Researcher: What surface does this nanobody cover on its target, a winged helix DNA-binding protein from Bacillaceae?

The target sequence is: MSEIDQNIFHSIQQLSRQLTKRLNEVLQPHGLFSAQWTVLFTLKKYGTLTQTELCDYLSIEAPPMTRTIQRLVKQGYVLQTPGSDKRTKHIKLTDKAINDYALWEKSVLEMENDLLKGIPDDMQAPLRTYIQQWLQHIRKTERR

The starting nanobody is: EVQLVESGGGLVQAGGSLRLSCVASGINIGDHAMAWYRQPPGNERDWVATINADLTFYADSVKGRFTVSRDNAKNTLYLQMNSLEPEDTATYYCWDLKNFIWGQGTLVTVSS

Modelled complex:
């Protein structure tokens, strides 16, 4: 019964695809894809990171991450600078990205608030906690 | 100060084509994400197209019919509109995301 009609993994995958679609829709007027926003958001929150750190944090494979970073460099939103290891490059936001960030964030937050209207206020924090704990567990079992 | 001046609007028959221009001053349009919006009569402004570096984005209602482009030497943003439909009737605005600046708009009327 629970595996076919109430399969939590199928539901999460569908939710993820729907969230990505909505995020792309609100970001296209800003000239961004959802994947770019995810990187910009992460760099804004944590500062300068390597591509490996971005991939690990965001659970994104190296080839699509490389393409996203290359687009952000071409748009003038991120810089790559050499690290202490010659093969390691640090990725950071430019002043252009920092200056534009509030406009992107406003559109994303409005979308997120709209999408959360169907969830009672007292359930939103527990839901976030359970999802974060589940993601942590999955990452601990990952050997790559 | 930053100014955006749209032109090229007018009356056109359904199925026809029109090219809008937006001349910018006070910015280099190549350094900005630039967009076209339109406001149909009695309605709110709707996003039409965006150009950001070499990437272009289009609303579903105009994909395949409209093309956004720019000429950095002339500091001018363009919107090529083909296969126009009466539903494309609107005042078209150029938008600079960074400066929150609109132009005065240019009216496009598509007759059936």
């Amino acid at each position: 019964m629970s595996e076919i009609d109430q399969n939590i993994f199928h539901s999460i995958q569908q939710l993820s695809r729907q969230l990505t679609k909505r995020l792309n829709e609100v970001l296209q007027p800003h000239g961004l894809f959802s994947a770019q926003w995810t990187v910009l958001f992460t760099l804004k929150k944590y500062g300068t990171l390597t591509q490996t750190e971005l991939c690990d944090y965001l659970s994104i494979e190296a080839p699509p991450m490389t393409r996203t970073i290359q687009r952000l460099v071409k748009q003038g939103y991120v810089l790559q600078t050499p690290g202490s290891d010659k093969r390691t490059k640090h990725i950071k936001l430019t002043d252009k990205a920092i200056n534009d960030y509030a406009l992107w964030e406003k559109s994303v937050l409005e979308m997120e608030n709209d999408l959360l209207k169907g969830i009672p206020d007292d359930m939103q924090a527990p839901l976030r906690t359970y999802i974060q704990q589940w993601l942590q567990h999955i990452r601990k079992t990952e050997r790559r | 100060e930053v100014q955006l001046v749209e032109s090229g609007g007018g009356l056109v028959q359904a199925g026809g084509s029109l090219r809008l221009s937006c001349v910018a001053s006070g910015i280099n349009i190549g350094d900005h994400a630039m967009a076209w919006y339109r406001q149909p009569p009695g309605n709110e402004r709707d996003w039409v197209a965006t150009i950001n570096a070499d990437l272009t984005f289009y609303a579903d209602s105009v994909k395949g019919r409209f093309t956004v482009s720019r000429d950095n030497a002339k500091n001018t943003l363009y919107l090529q509109m083909n296969s126009l439909e009466p539903e494309d009737t609107a005042t078209y605005y150029c938008w600079d995301l960074k400066n929150f600046i609109w132009g005065q708009g240019t009216l496009v009327t598509v007759s059936s």

Modeller: The modelled site is a patch of helices and adjoining loops, with mixed polar and hydrophobic side chains. Every structure and binding outcome here is computed, with no experiment behind it. Numbering is sequential along each chain, following no antibody scheme. Each variant is built on and compared with the template, the best design so far.

Researcher: Would you keep or drop A53G/F57Y, in the binder's CDR2?

Modeller: The start has no reliable docking, so Ala53 and Phe57 have no assignable partners. Drop it; predicted binding suffers. The variant doesn't dock reliably either, so contacts can't explain why.

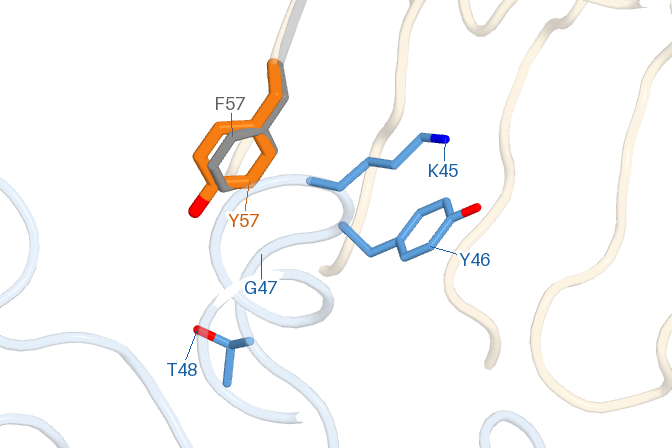
F57Y near target Lys45, Tyr46, Gly47 and Thr48, with the old binder laid onto the new pose (old side chain gray, new one orange, target residues blue). Throughout, dashed lines are the polar contacts of just the one model drawn; the text follows the consensus of the predictions, so the two can differ.

Researcher: Any binding penalty from L55W?

Modeller: Leu55, also in CDR2, has no defined contacts yet. Yes, a penalty is predicted. The placement stays uncertain with the larger tryptophan, leaving the cause unclear.

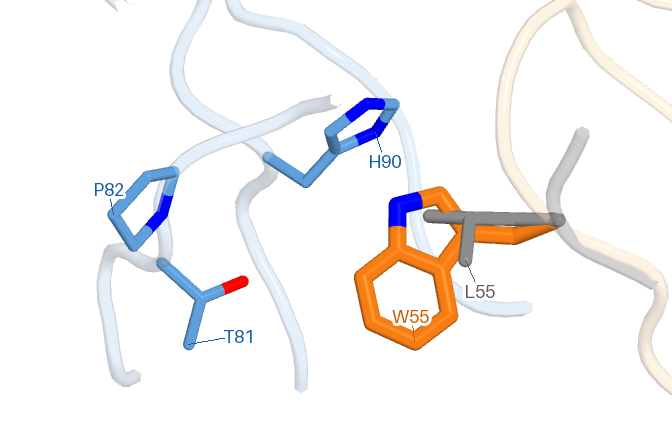
L55W near target Thr81, Pro82 and His90, with the old binder laid onto the new pose.

Researcher: How does F100K, in CDR3, stack up against the template?

Modeller: Phe100 likewise has no assignable partner. The variant comes out ahead in predicted binding and becomes the template. The binder now settles into a pose, with its Lys100 against target Leu103. Lysine's hydrocarbon stem may cover the leucine while its charged tip stays in water.

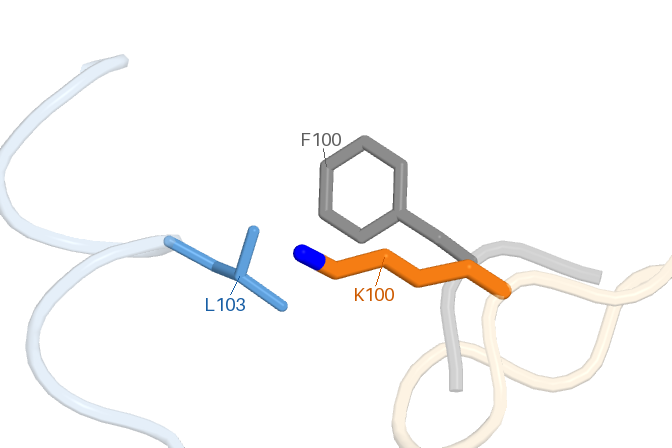
F100K beside target Leu103.

Researcher: Suppose T50S/L97F goes in. What happens to binding?

Modeller: Thr50 in CDR2 rests on target Pro29 and hydrogen-bonds to its backbone, while Leu97 in CDR3 lies against target His30 and Leu103. Predicted binding decreases. Ser50 preserves both interactions, and Phe97 meets target Pro29 and His30. The ring may be too bulky, or threonine's methyl group may be missed; the pair can't tell us which.

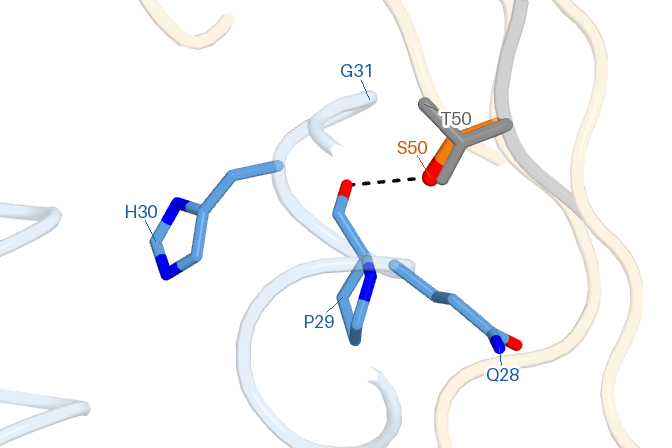
T50S beside target Gln28, Pro29, His30 and Gly31.

Researcher: Is N52T one to keep or drop?

Modeller: Asn52 in CDR2 hydrogen-bonds to the target's His30 and Gly31 backbone and to its Tyr77, while nestling against Gly31 and Gln75. Drop it; predicted binding suffers badly, and no dependable pose remains. Threonine is polar too, but it is shorter and probably can't bridge those partners as an amide does.

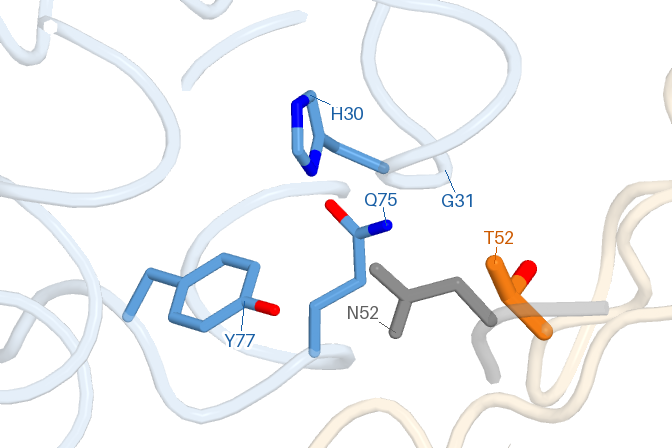
N52T among target His30, Gly31, Gln75 and Tyr77.

Researcher: Does A33N/F57Y carry a penalty?

Modeller: Ala33 in CDR1 grazes target His30 and Tyr77, and the binder's Phe57 now lies across target Gln28, Gly31, Leu32 and Phe33. Yes, a large predicted penalty, with the docking becoming uncertain. Either the larger asparagine or tyrosine's added hydroxyl could crowd the target loop.

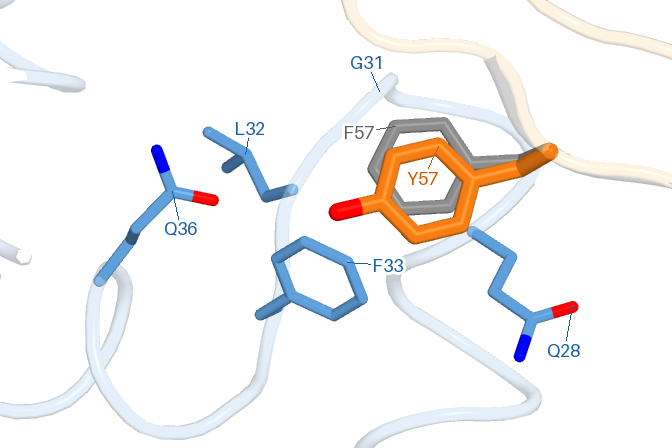
F57Y near target Gln28, Gly31, Leu32, Phe33 and Gln36, with the variant laid onto the earlier pose.

Researcher: Where does Y58F stand against the template?

Modeller: Tyr58 in CDR2 only brushes target Gln28. Predicted binding is roughly level, and the template stays as it is. Phenylalanine makes the same glancing contact, suggesting that the hydroxyl contributes little.

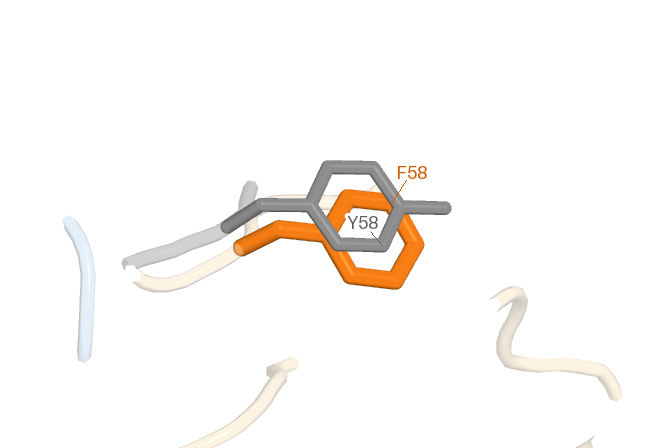
Y58F, with no target residue close enough to be drawn.

Researcher: What happens to binding with N52L/L97Q?

Modeller: The binder's Asn52 holds its hydrogen-bond network, and its Leu97 contacts target His30 and Leu103. Computed binding decreases. The nanobody moves to another patch, where Leu52 meets target Tyr46, Leu49, Glu53 and Tyr57, and Gln97 skims the target's Tyr46 to Leu49 stretch and Glu53. Leucine's side chain can't hydrogen-bond, which may release the earlier site, though Gln97 could contribute.

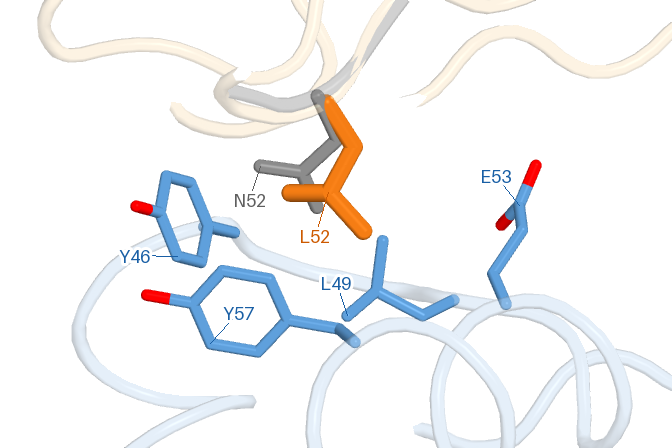
N52L near target Tyr46, Leu49, Glu53 and Tyr57, with the old binder laid onto the new pose.

Researcher: Would you keep D31S/L97N or drop it?

Modeller: Asp31 in CDR1 makes a backbone hydrogen bond to target Lys96, and the binder's Leu97 still sits on target His30 and Leu103. Keep it; predicted binding improves, making this the template. Ser31 retains the backbone bond, while Asn97 trades leucine's packing for a hydrogen bond to target His30. A compact residue may suit that spot, but neither mutation can be credited alone.

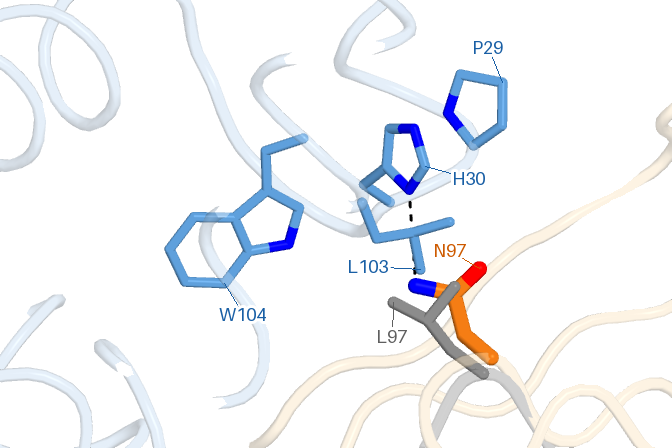
L97N among target Pro29, His30, Leu103 and Trp104.

Researcher: Is there any cost to T50V?

Modeller: The binder's Thr50 both touches target Pro29 and bonds to its backbone. Yes, the predicted cost is large, and the binder loses its defined placement. Valine has nearly threonine's shape but lacks the hydroxyl, which points to the hydrogen bond as the important feature. That fits Ser50 having preserved the contact.

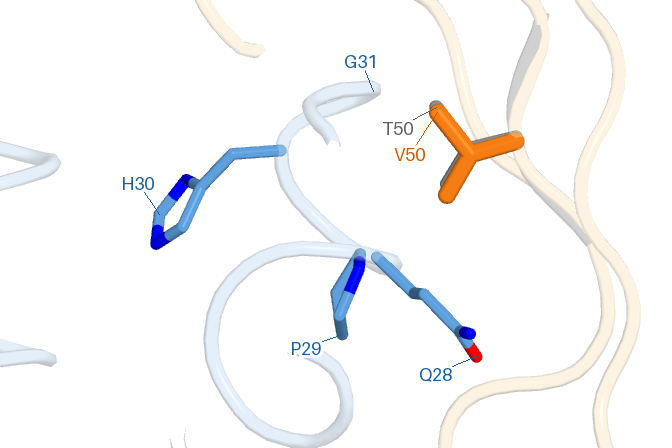
T50V near target Gln28, Pro29, His30 and Gly31, with the variant laid onto the earlier pose.

Researcher: How does N97A/K98A compare with the template?

Modeller: In CDR3, Asn97 bonds to target His30, and Lys98 just reaches target Asp100. The variant is ahead in modelled binding and is carried forward. Ala97 lightly touches target Asp100 and Leu103, Ala98 makes a backbone hydrogen bond to target Asn99, and the binder's Lys100 regains its packing against Leu103. Together, the smaller side chains may let CDR3 sit closer to this helix, outweighing the lost bond to His30.

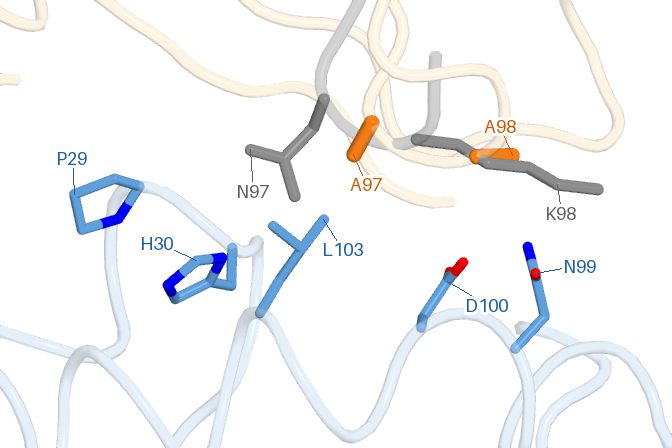
N97A/K98A near target Pro29, His30, Asn99, Asp100 and Leu103.

Researcher: If T50F/N52Y is introduced, what does binding do?

Modeller: The binder's Thr50 and Asn52 hydrogen-bond along the target backbone from Pro29 to Gly31. Predicted binding falls sharply, with no trustworthy pose. Aromatic rings probably can't fit where short polar groups approach the backbone so closely.

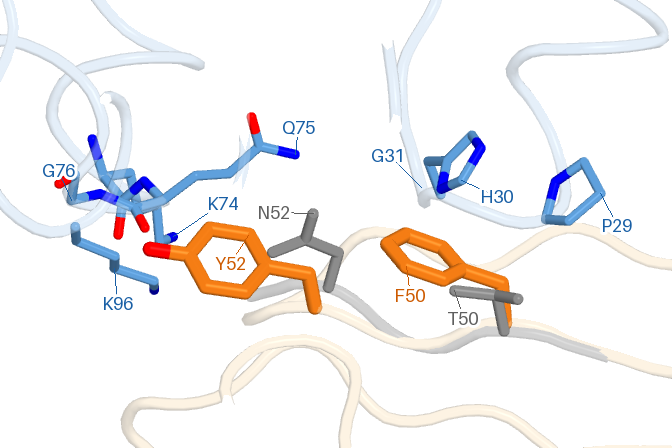
T50F/N52Y near target Pro29, His30, Gly31 and Gln75, with the variant laid onto the earlier pose.

Researcher: Keep or drop F57Y/A98K?

Modeller: The binder's Phe57 covers target Gln28 and Gly31 to Phe33, and its Ala98 bonds to target Asn99. Drop it; predicted binding suffers greatly, and the docking becomes unreliable. Every variant with F57Y has fared worse, hinting that the hydroxyl is hard to accommodate. It never appears alone, though, and restoring Lys98 could also disturb CDR3.

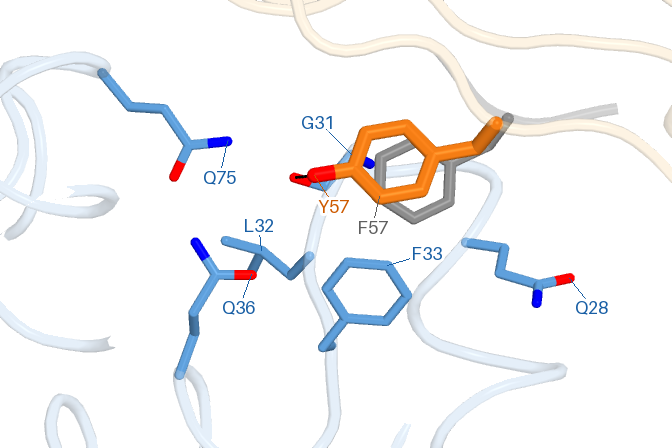
F57Y among target Gln28, Gly31, Leu32, Phe33, Gln36 and Gln75.

Researcher: Any penalty from S31G/N52K?

Modeller: The binder's Ser31 has the backbone bond to target Lys96, and its Asn52 links target His30, Gly31 and Tyr77. Yes, a heavy one is predicted, and no clear pose survives. Lysine is probably too long and cannot accept hydrogen bonds as the amide can; glycine may also loosen CDR1.

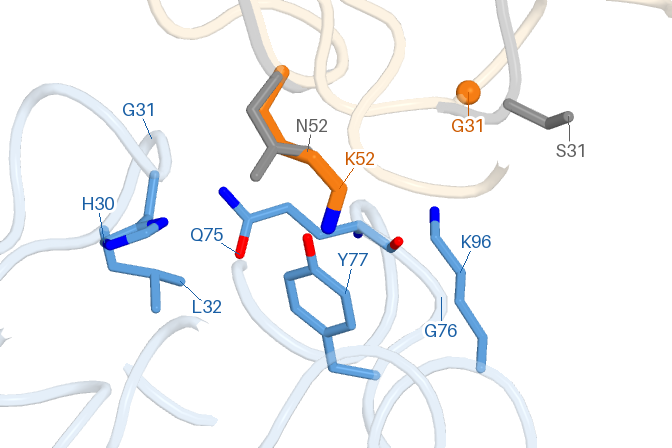
S31G/N52K near target His30, Gly31, Tyr77 and Lys96, with the variant laid onto the earlier pose.

Researcher: How does A97K/A98K stack up?

Modeller: The binder's Ala97 grazes target Asp100 and Leu103, beside Ala98's bond to target Asn99. The variant is far behind the template in predicted binding. Lys97 presses against target His30 and Leu103, while Lys98 finds no lasting partner. The binder also loses Asn52's bond to the His30 backbone and Lys100's contact with Leu103. The long, like-charged side chains may push CDR3 out of position and disturb CDR2 in turn.

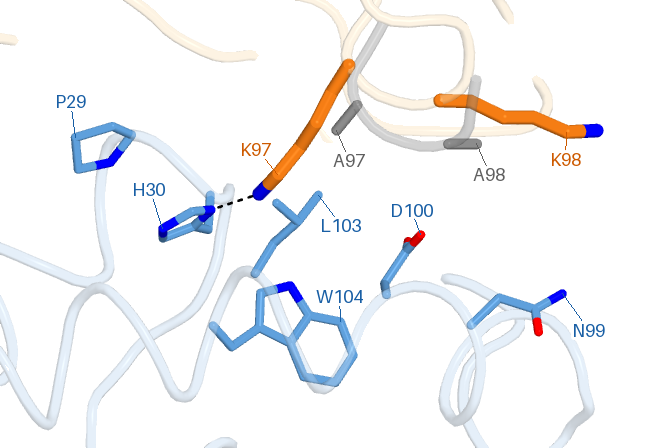
A97K/A98K near target Pro29, His30, Asn99, Asp100, Leu103 and Trp104.

Researcher: What happens to binding with N52F?

Modeller: The binder's Asn52 sits against target Gly31 and Gln75, bonded to His30, Gly31 and Tyr77. Predicted binding drops steeply, and the nanobody has no settled position. Phenylalanine adds bulk and removes the amide. Like the other replacements here, it suggests that both asparagine's size and its bonding pattern matter.

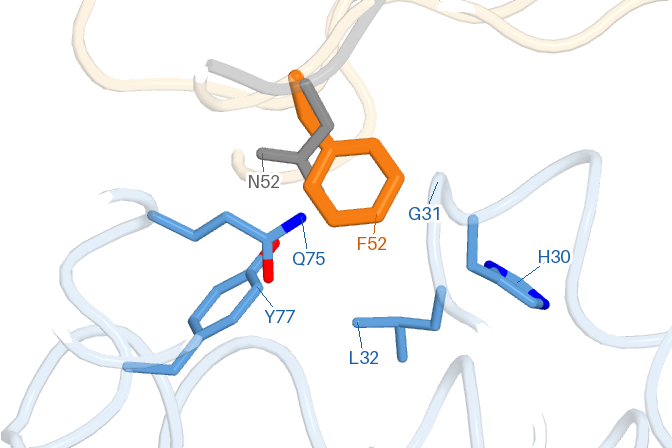
N52F near target His30, Gly31, Leu32, Gln75 and Tyr77, with the variant laid onto the earlier pose.

Researcher: Which design ranks highest overall?

Modeller: The one carrying D31S/L97A/K98A/F100K relative to the start. Its predicted binding is far better than the start's, although confidence in the interface is only moderate.

Its sequence is: EVQLVESGGGLVQAGGSLRLSCVASGINIGSHAMAWYRQPPGNERDWVATINADLTFYADSVKGRFTVSRDNAKNTLYLQMNSLEPEDTATYYCWDAANKIWGQGTLVTVSS

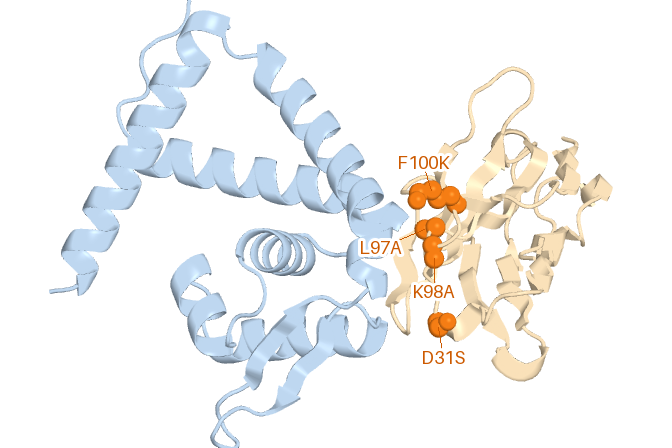
The whole final complex, with the target pale blue, the binder pale orange and the side chains that differ from the start as orange spheres.

Researcher: So what does this target want from a binder?

Modeller: The predictions favor a CDR2 fitted to the target's Gln28 to Phe33 stretch: a small hydroxyl-bearing residue at binder position 50, asparagine at 52 and, less certainly, phenylalanine at 57. Around that core, framework Trp47 rests on target Gln28 and Pro29. The binder's Ala53 meets target Lys74 and Gln75, its Asp54 forms a salt bridge with Lys74, and its Leu55 lies against target Phe33 and Arg71. Binder position 31 adds a backbone bond to target Lys96.

In CDR3, they favor small residues at 97 and 98, with the backbone reaching target Asn99, and lysine at 100 against target Leu103. Binder position 58 accepts either tyrosine or phenylalanine. They disfavor replacing Asn52, removing the hydroxyl at 50, placing lysines at both 97 and 98 and, probably, adding a hydroxyl at 57.